Interviewer: What chemical problem does this site pose for a binder?

Designer: It is crowded with arginines and lysines, mixed with a few acidic groups and nonpolar patches. A binder has to accommodate those charges while covering surface that water would otherwise solvate. The target is a ParB N-terminal domain-containing protein from Candidatus Micrarchaeota, and the design is a 91-residue minibinder that faces it with four strands.

Interviewer: The target sequence is: MRFHIVCISELKGHEFPEQSRVDELERDLRKRGTLLKPIVADRGTKVILDGHCRCDALRRLGCSKVAVRFVDYSSGEIEVRRWSGGEITKEEVLEAGMRGILMKPKTSKHMIIRDGRRLHISRICRNEHIPLAKLS

The starting binder is: GLEIEEEFEIQNQGVFNKAFLYLREKLEDGSTRESEAIFELKKIDDSEINKKEIKKDLKNFKKMSRKEFEKIFKKHGFKLLSFSIEERIKR

Here is the predicted structure of the unmutated complex.
């Protein structure tokens, strides 16, 4: 599985991170000293698809970088749905990210098709245990 | 329906974890029903994760309430933060 270490400033969030979750992630990352998994972002637009809270937590720790697995969001293999069950389109997600008009936390749920199965997009990432020193 | 595939995965991601449950069933009319559940969890103690027991406790997940999920995951050392269950029919 291939990931890249990139500047967090190059990525665009499309959802507000939930601050209580960011607080807990910051403590966890500080205690452990590693980022367990890459986040997921669109290669073309750099819009984050999964990992908003981790990015915020890393910034609070003084990190400028994050590990990212890039995907082609235009691919028909990627689907987006609302966690609440309603409709949402990829264009709405991209517009939120590109225009900086962020959605509420926990709005979008991204799925990817692998071998005929629909999986949460985070399942394309493995635990990589990336030291925070590499993310400074 | 007749169960033809079931999969359970839980990813240990430190304080936050995700659990995934997938079920595929063959219906009497020849169609297939796919059900998937995603659970977002916060680890609340140092209990070892017993995937087999969690899968067993979730056997009837399609008929369970949030309270029942909370009880099951608390038993295994997790606070349930959120979940999503989706179902679709494929012909």
């Amino acid at each position: 599985m291939r990931f890249h270490i990139v500047c967090i400033s190059e990525l665009k969030g499309h959802e507000f991170p939930e601050q209580s979750r960011v607080d807990e992630l910051e403590r966890d990352l500080r205690k452990r000293g590693t980022l367990l998994k890459p986040i997921v972002a669109d290669r073309g637009t750099k819009v984050i698809l999964d990992g908003h809270c981790r990015c915020d937590a890393l910034r609070r720790l003084g990190c400028s970088k994050v590990a990212v697995r890039f995907v082609d969001y235009s691919s028909g293999e990627i689907e987006v749905r609302r966690w609440s069950g309603g409709e949402i389109t990829k264009e709405e997600v991209l517009e939120a990210g590109m225009r900086g008009i962020l959605m509420k936390p926990k709005t979008s749920k991204h799925m990817i098709i692998r071998d005929g199965r629909r999986l949460h997009i985070s399942r394309i990432c493995r635990n990589e245990h990336i030291p925070l020193a590499k993310l400074s | 329906g007749l169960e033809i595939e079931e999969e359970f995965e839980i990813q240990n991601q430190g304080v936050f974890n995700k659990a995934f449950l997938y079920l595929r069933e063959k219906l009497e009319d020849g169609s297939t029903r796919e059900s998937e559940a995603i659970f977002e969890l916060k680890k609340i103690d140092d209990s070892e994760i017993n995937k087999k027991e969690i899968k067993k406790d979730l056997k009837n997940f399609k008929k369970m309430s949030r309270k029942e999920f909370e009880k099951i995951f608390k038993k295994h050392g997790f606070k349930l933060l959120s979940f999503s269950i989706e179902e679709r029919i494929k012909r």

How should we take the results?

Designer: All structures and outcomes here are computed rather than measured, so real binding may differ. Each round starts from the best design so far and is compared with it, and swaps carry forward only when the prediction improves.

Interviewer: What does V15I, in a binder loop, do?

Designer: The modelled interface improves, and the swap is kept. Both valine and isoleucine rest against D28 in a target helix, so the extra carbon may simply fit more snugly. Elsewhere, binder K90 gains a hydrogen bond to the backbone of target G116.

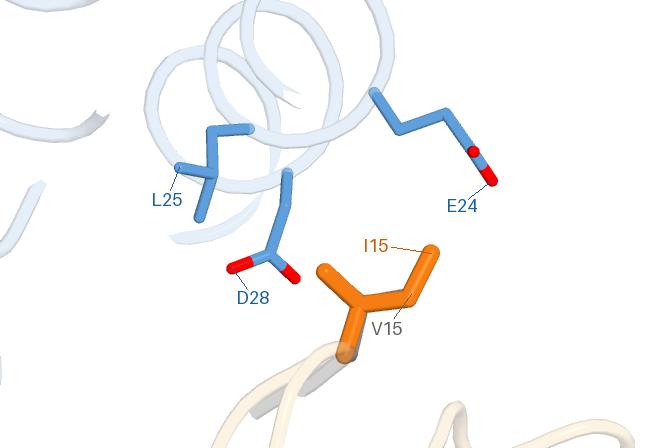
V15I beside target E24, L25 and D28, with the old side chain gray, the new one orange and target residues blue. Each close-up shows one of several predicted models, with close polar atoms joined by dashes; the description keeps to bonds found in a majority of the models.

Interviewer: And E9N with I38T, on the first and third strands?

Designer: Computed binding goes down sharply. Binder E9 lies against target R123, and binder I38 against target W83, M111 and H120. After the swaps, the binder cannot be placed reliably. A small polar threonine may suit that largely nonpolar patch poorly, but either swap could be responsible.

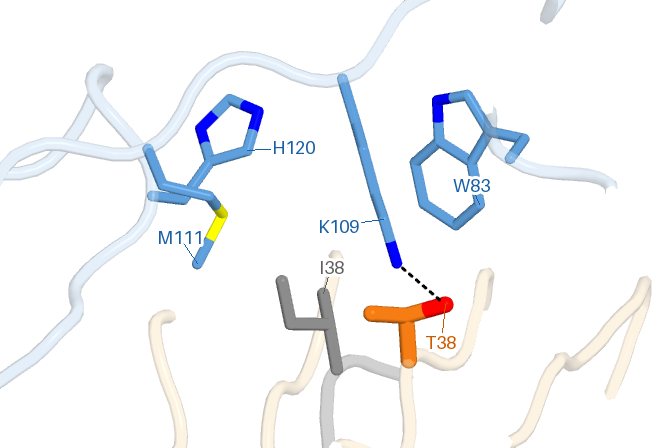
I38T with target W83, K109, M111 and H120.

Interviewer: What about I15V with K18P?

Designer: The pair is predicted to be very damaging. Valine still meets target D28, but restores the less favored starting residue. On the second strand, binder K18 leans on target H120, while proline makes no lasting contact. Lacking a backbone NH, proline may also disturb the sheet.

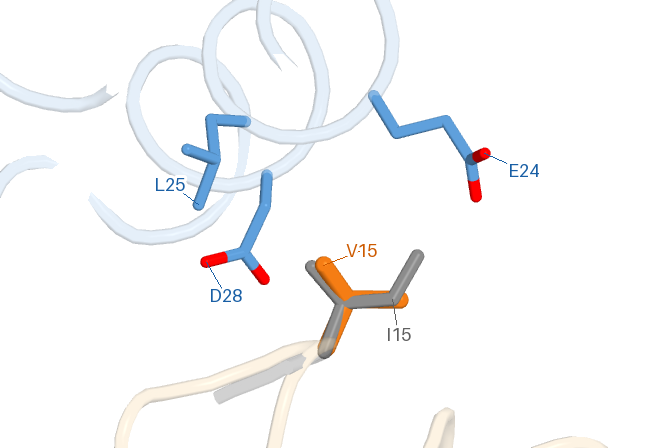
I15V with target E24, L25 and D28.

Interviewer: How do E36L and R88A fare, on the third and fourth strands?

Designer: The modelled interface deteriorates. Binder E36 forms a salt bridge with target R118, which leucine only grazes. Alanine removes binder R88's contact with that same arginine, and binder E86 loses its bridge to it too. Relieving the like-charge crowding around binder R88 apparently doesn't compensate.

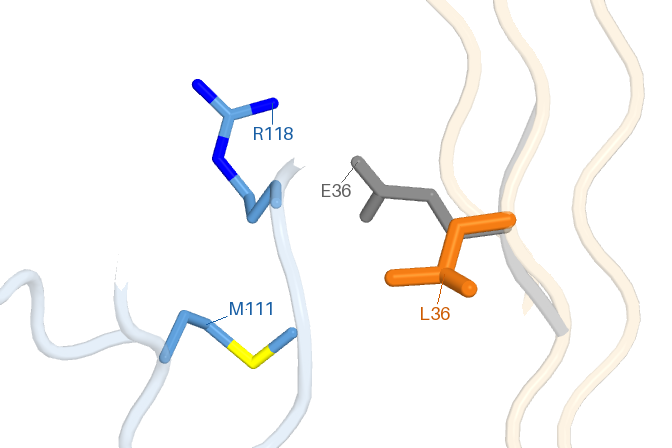
E36L with target M111 and R118.

Interviewer: What happens with E9Q and F20I?

Designer: They are predicted to impair binding severely. Binder E9 touches target R123, and F20, on the binder's second strand, covers target H120 and R123. No dependable arrangement emerges afterward. A flat ring may suit those flat side chains better than branched isoleucine, although this round doesn't separate the swaps.

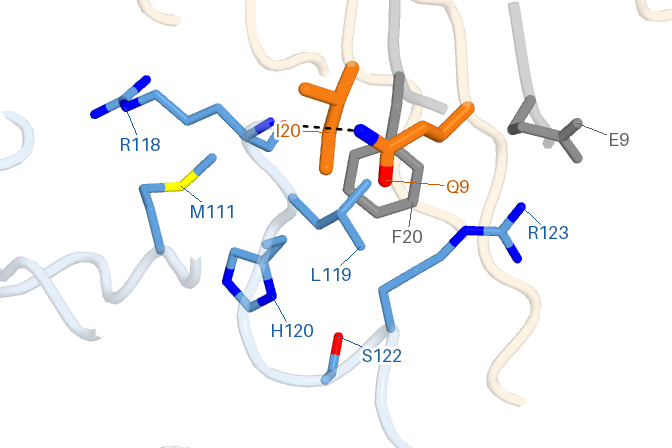
E9Q and F20I with target H120, S122 and R123.

Interviewer: And E7V with E40Q?

Designer: Computed binding goes down a long way. On the first strand, binder E7 trades its salt bridge to target R117 for simple packing. On the third, binder E40 loses bridges to target R21 and K106, and the glutamine rests on target W83. Leaving those positive groups without their partners is a plausible cost.

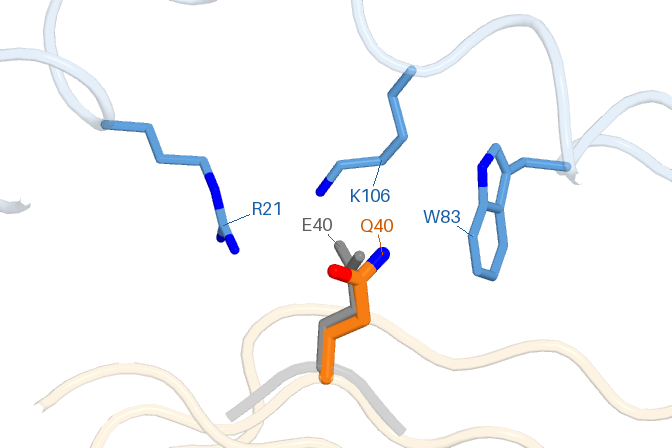
E40Q with target R21, W83 and K106.

Interviewer: What comes of E7Q with F16Y?

Designer: The modelled interface deteriorates greatly, leaving the binder's position uncertain. Glutamine lacks the charge that pairs with target R117. Binder F16, on the second strand, nestles against the target's helical R21, E24 and L25, where an added hydroxyl might be hard to accommodate. Neither explanation is tested alone.

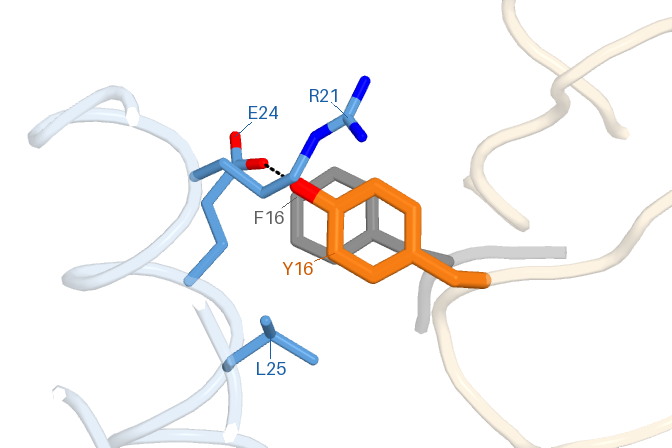
F16Y with target R21, E24 and L25.

Interviewer: How about K18T with E40Q?

Designer: This is predicted to be highly damaging, and no trustworthy placement remains. The swaps shorten the side chain lying on target H120 and neutralize the partner of target R21 and K106. Both rounds with E40Q suggest that its charge matters, though each includes another swap.

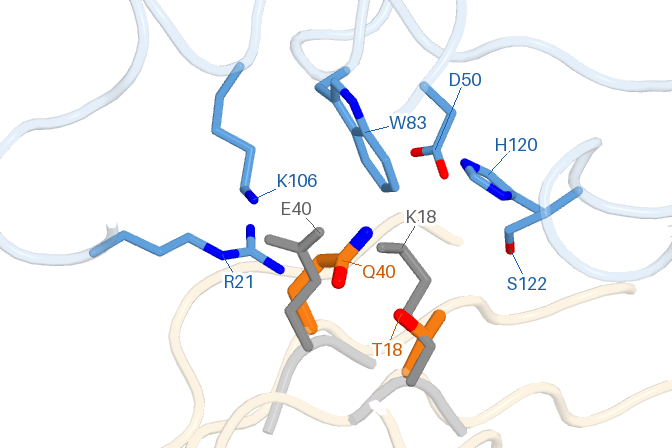
E40Q and K18T with target R21, D50, K106 and H120.

Interviewer: What do F20Y and R88Y do?

Designer: Computed binding goes down steeply. Binder Y20 keeps the ring's contacts with target H120 and R123 and adds a hydrogen bond to target S122. Binder Y88 stays against target R118 and hydrogen-bonds to target R81. However, binder E36 and E86 both lose their salt bridges to target R118, which may outweigh the new bonds.

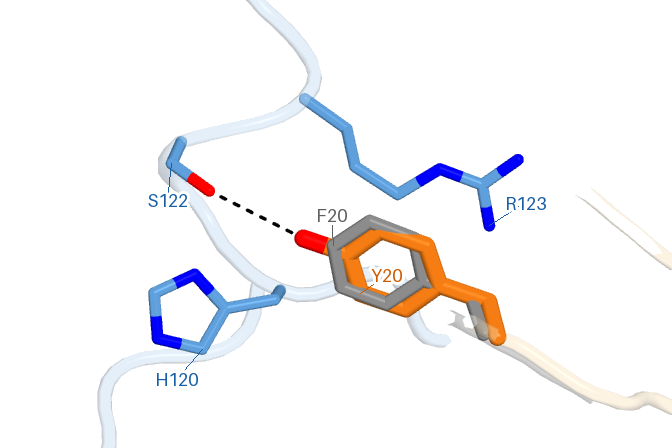
F20Y with target H120, S122 and R123.

Interviewer: And E7D with E34Q?

Designer: They are predicted to be tolerated, with essentially no change, and aren't kept. The shorter acid at binder position 7 bridges to target R123 instead of R117, so charge may matter more there than length. Binder position 34, on the third strand, only skims the target near G116 either way.

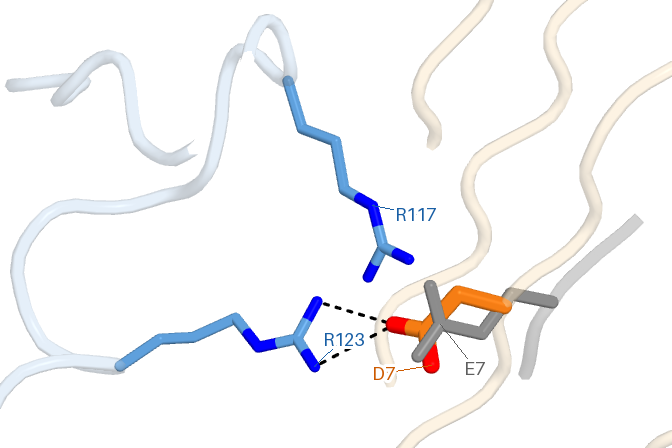
E7D with target R117 and R123.

Interviewer: What about N12D and Q13F, where the first strand runs into a loop?

Designer: Together they are predicted to improve binding, and both join I15 in the best design so far. Binder N12 has no stable contact, whereas D12 makes a backbone hydrogen bond with target K37. Binder Q13 hardly reaches target L36 and N127, whereas F13 settles against target K37 and R54, perhaps exploiting their long carbon stems. Binder Q11 also gains contacts with target R123 and C125. The credit belongs to the pair.

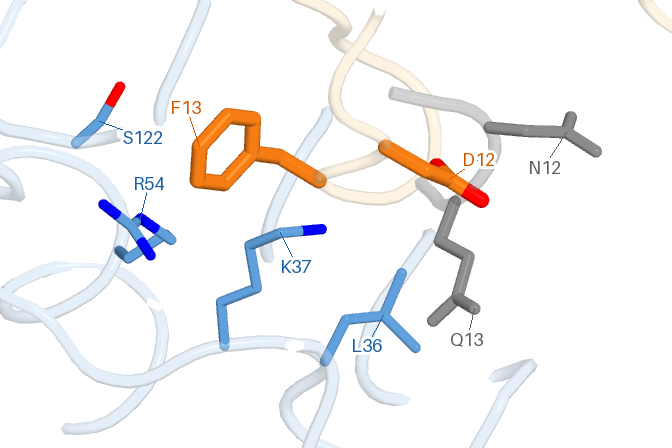
Q13F and N12D with target L36, K37, R54 and S122, the old binder overlaid on the new pose.

Interviewer: What does G14I do in that loop?

Designer: The modelled interface deteriorates drastically. Glycine only brushes target D28, R32 and L36, and with isoleucine the binder finds no reliable seat. There may be too little room for a branched side chain, or the loop may need backbone angles that favor glycine.

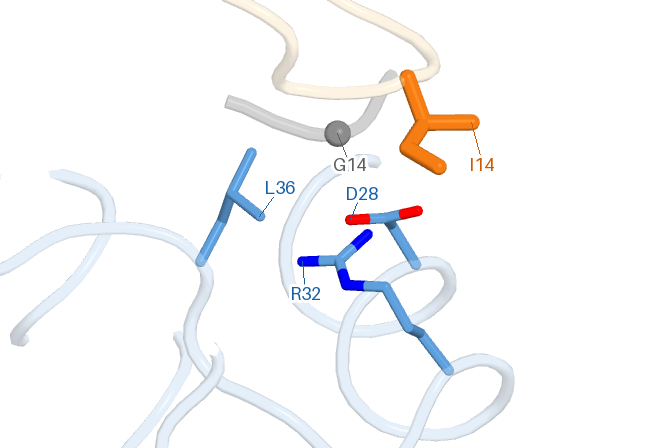
G14I with target D28, R32 and L36.

Interviewer: And F13E with K18Y?

Designer: They are predicted to impair binding greatly. Binder E13 forms a salt bridge with target K37 but gives up the ring's contact with target R54. Binder Y18 retains target H120 and reaches W83. Meanwhile, binder Q11 loses contacts with target K37 and S122. The added charge pairing seems insufficient to offset what is disturbed.

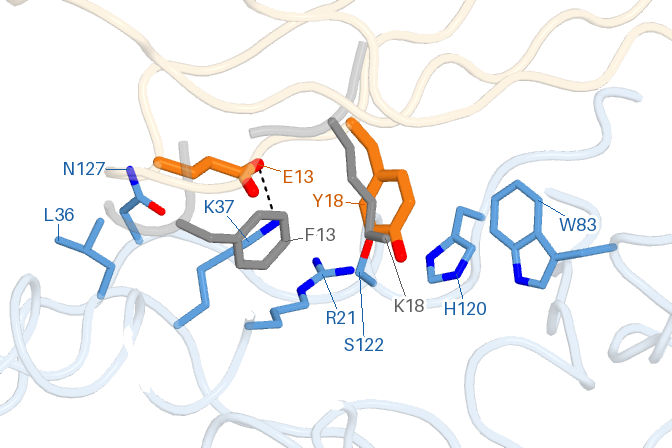
F13E and K18Y with target K37, W83, H120 and S122.

Interviewer: How do E36D and I38E turn out?

Designer: Computed binding goes down markedly. Binder D36 scarcely reaches target R118, losing the salt bridge. Binder E38 bridges to target K109 and still touches H120, but abandons target W83 and M111. As with threonine, a polar group may be a poor replacement on that patch.

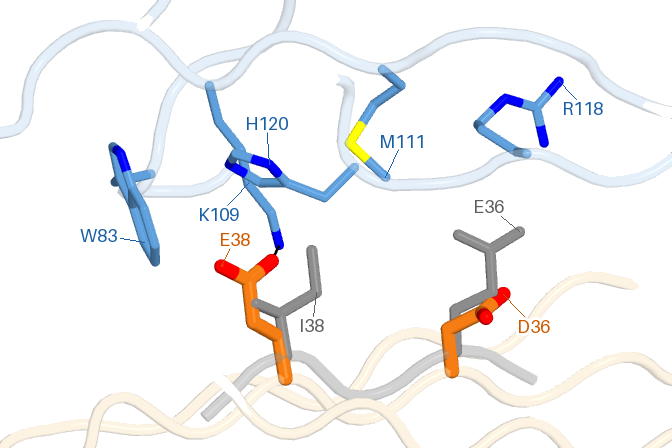
I38E and E36D with target W83, K109, M111, R118 and H120.

Interviewer: What about D12E with K42Y?

Designer: The combination is predicted to be strongly damaging. Binder E12 loses the backbone hydrogen bond with target K37. On the third strand, binder Y42 still lies against target E24, but a hydrogen bond replaces lysine's salt bridge. Either loss could contribute.

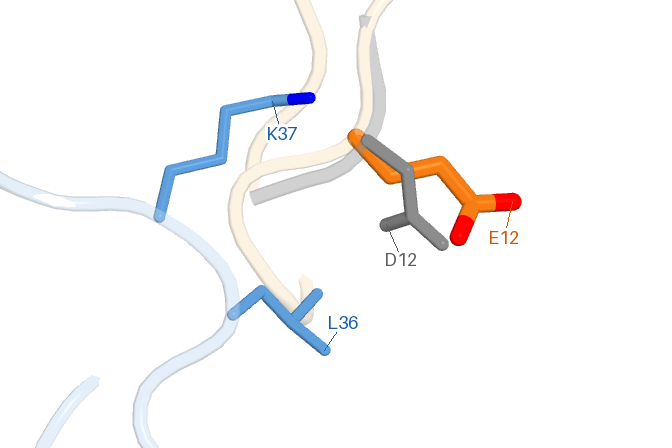
D12E with target L36 and K37.

Interviewer: And N17Y with E36D?

Designer: Computed binding goes up, and both carry forward. Binder position 17, on the second strand, has no persistent target contact before or after. Binder D36 keeps the bridge to target R118 this time, so its effect appears to depend on its surroundings. Binder E5 and E7 gain packing against target R117, and E7 also against target L119. The contacts at the swapped positions don't explain the gain.

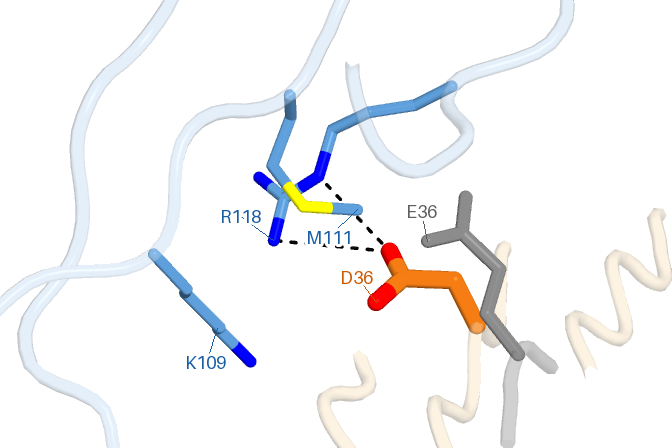
E36D with target K109, M111 and R118.

Interviewer: What does Q11A do, on the first strand?

Designer: Computed binding stays about level, so glutamine remains. Alanine gives up hydrogen bonds to target S122 and most of the contact with target K37. Those bonds may be worth little more than the ones glutamine could make with water.

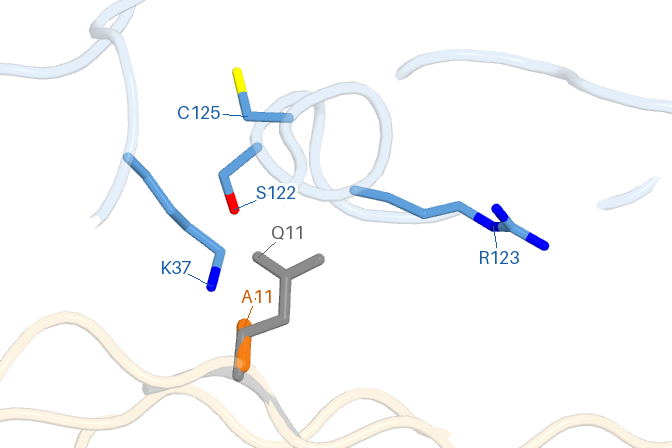
Q11A with target K37, S122, R123 and C125.

Interviewer: How about F13D?

Designer: It is predicted to impair binding. The binder's ring lies against target K37, R54 and S122, while aspartate makes only glancing contact with target L36, K37 and R54. This single swap suggests that covering the surface matters more here than offering an opposite charge.

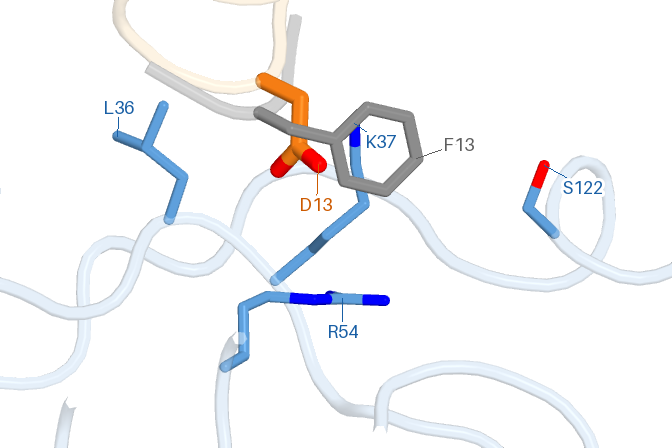
F13D with target L36, K37, R54 and S122.

Interviewer: And E7A together with F13D?

Designer: The modelled interface deteriorates severely. Binder D13 now bridges to target R54, though the ring's packing is gone. Binder A7 still touches target R117 but loses the bridges to target R117 and R123 and the contact with L119. The larger drop than with F13D alone points to a contribution from binder E7.

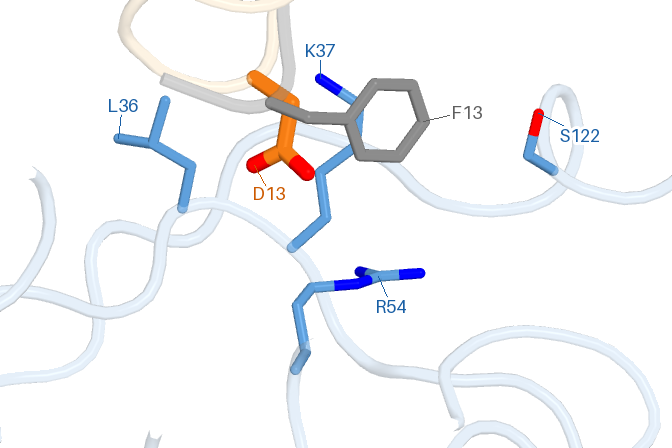
F13D beside target L36, K37, R54 and S122.

Interviewer: Which design comes out best overall?

Designer: The one carrying N12D, Q13F, V15I, N17Y and E36D. Its modelled interface improves greatly over the start and is predicted with confidence.

Its sequence is: GLEIEEEFEIQDFGIFYKAFLYLREKLEDGSTRESDAIFELKKIDDSEINKKEIKKDLKNFKKMSRKEFEKIFKKHGFKLLSFSIEERIKR

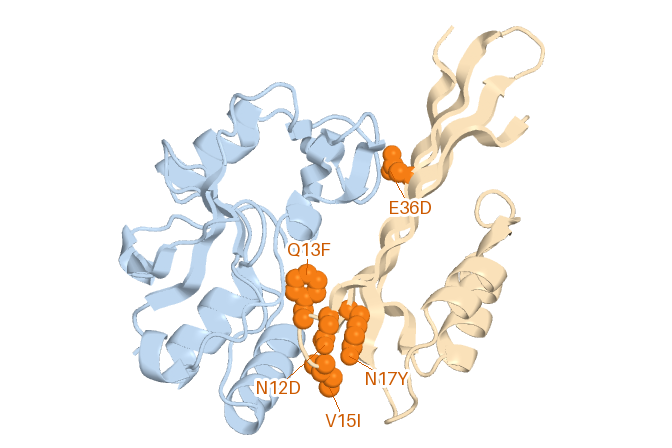
The whole final complex, with the target pale blue, the binder pale orange and side chains that differ from the start as orange spheres.

Interviewer: So what does this target want from a binder?

Designer: The predictions favor nonpolar contacts bordered by well-placed acids. Binder F13 covers target K37 and R54, binder I15 and F16 meet the target's helical stretch from R21 to D28, binder F20 lies on target H120 and R123, and binder I38 sits on target W83, M111 and H120. Around these, they favor acids at binder position 7 for target R117 or R123, at 36 and 86 for target R118, and at 40 for target R21 and K106. The favored design also keeps binder D12 beside target K37, and binder K18 and K42 paired with target D50 and E24, respectively.

Much of this rests on paired swaps, so individual preferences are tentative. Still, the predictions argue against neutralizing those acids, putting polar residues at binder position 38 or adding bulk at binder G14. They also disfavor trading the ring at binder position 13 for an acid, even with positive target residues next to it.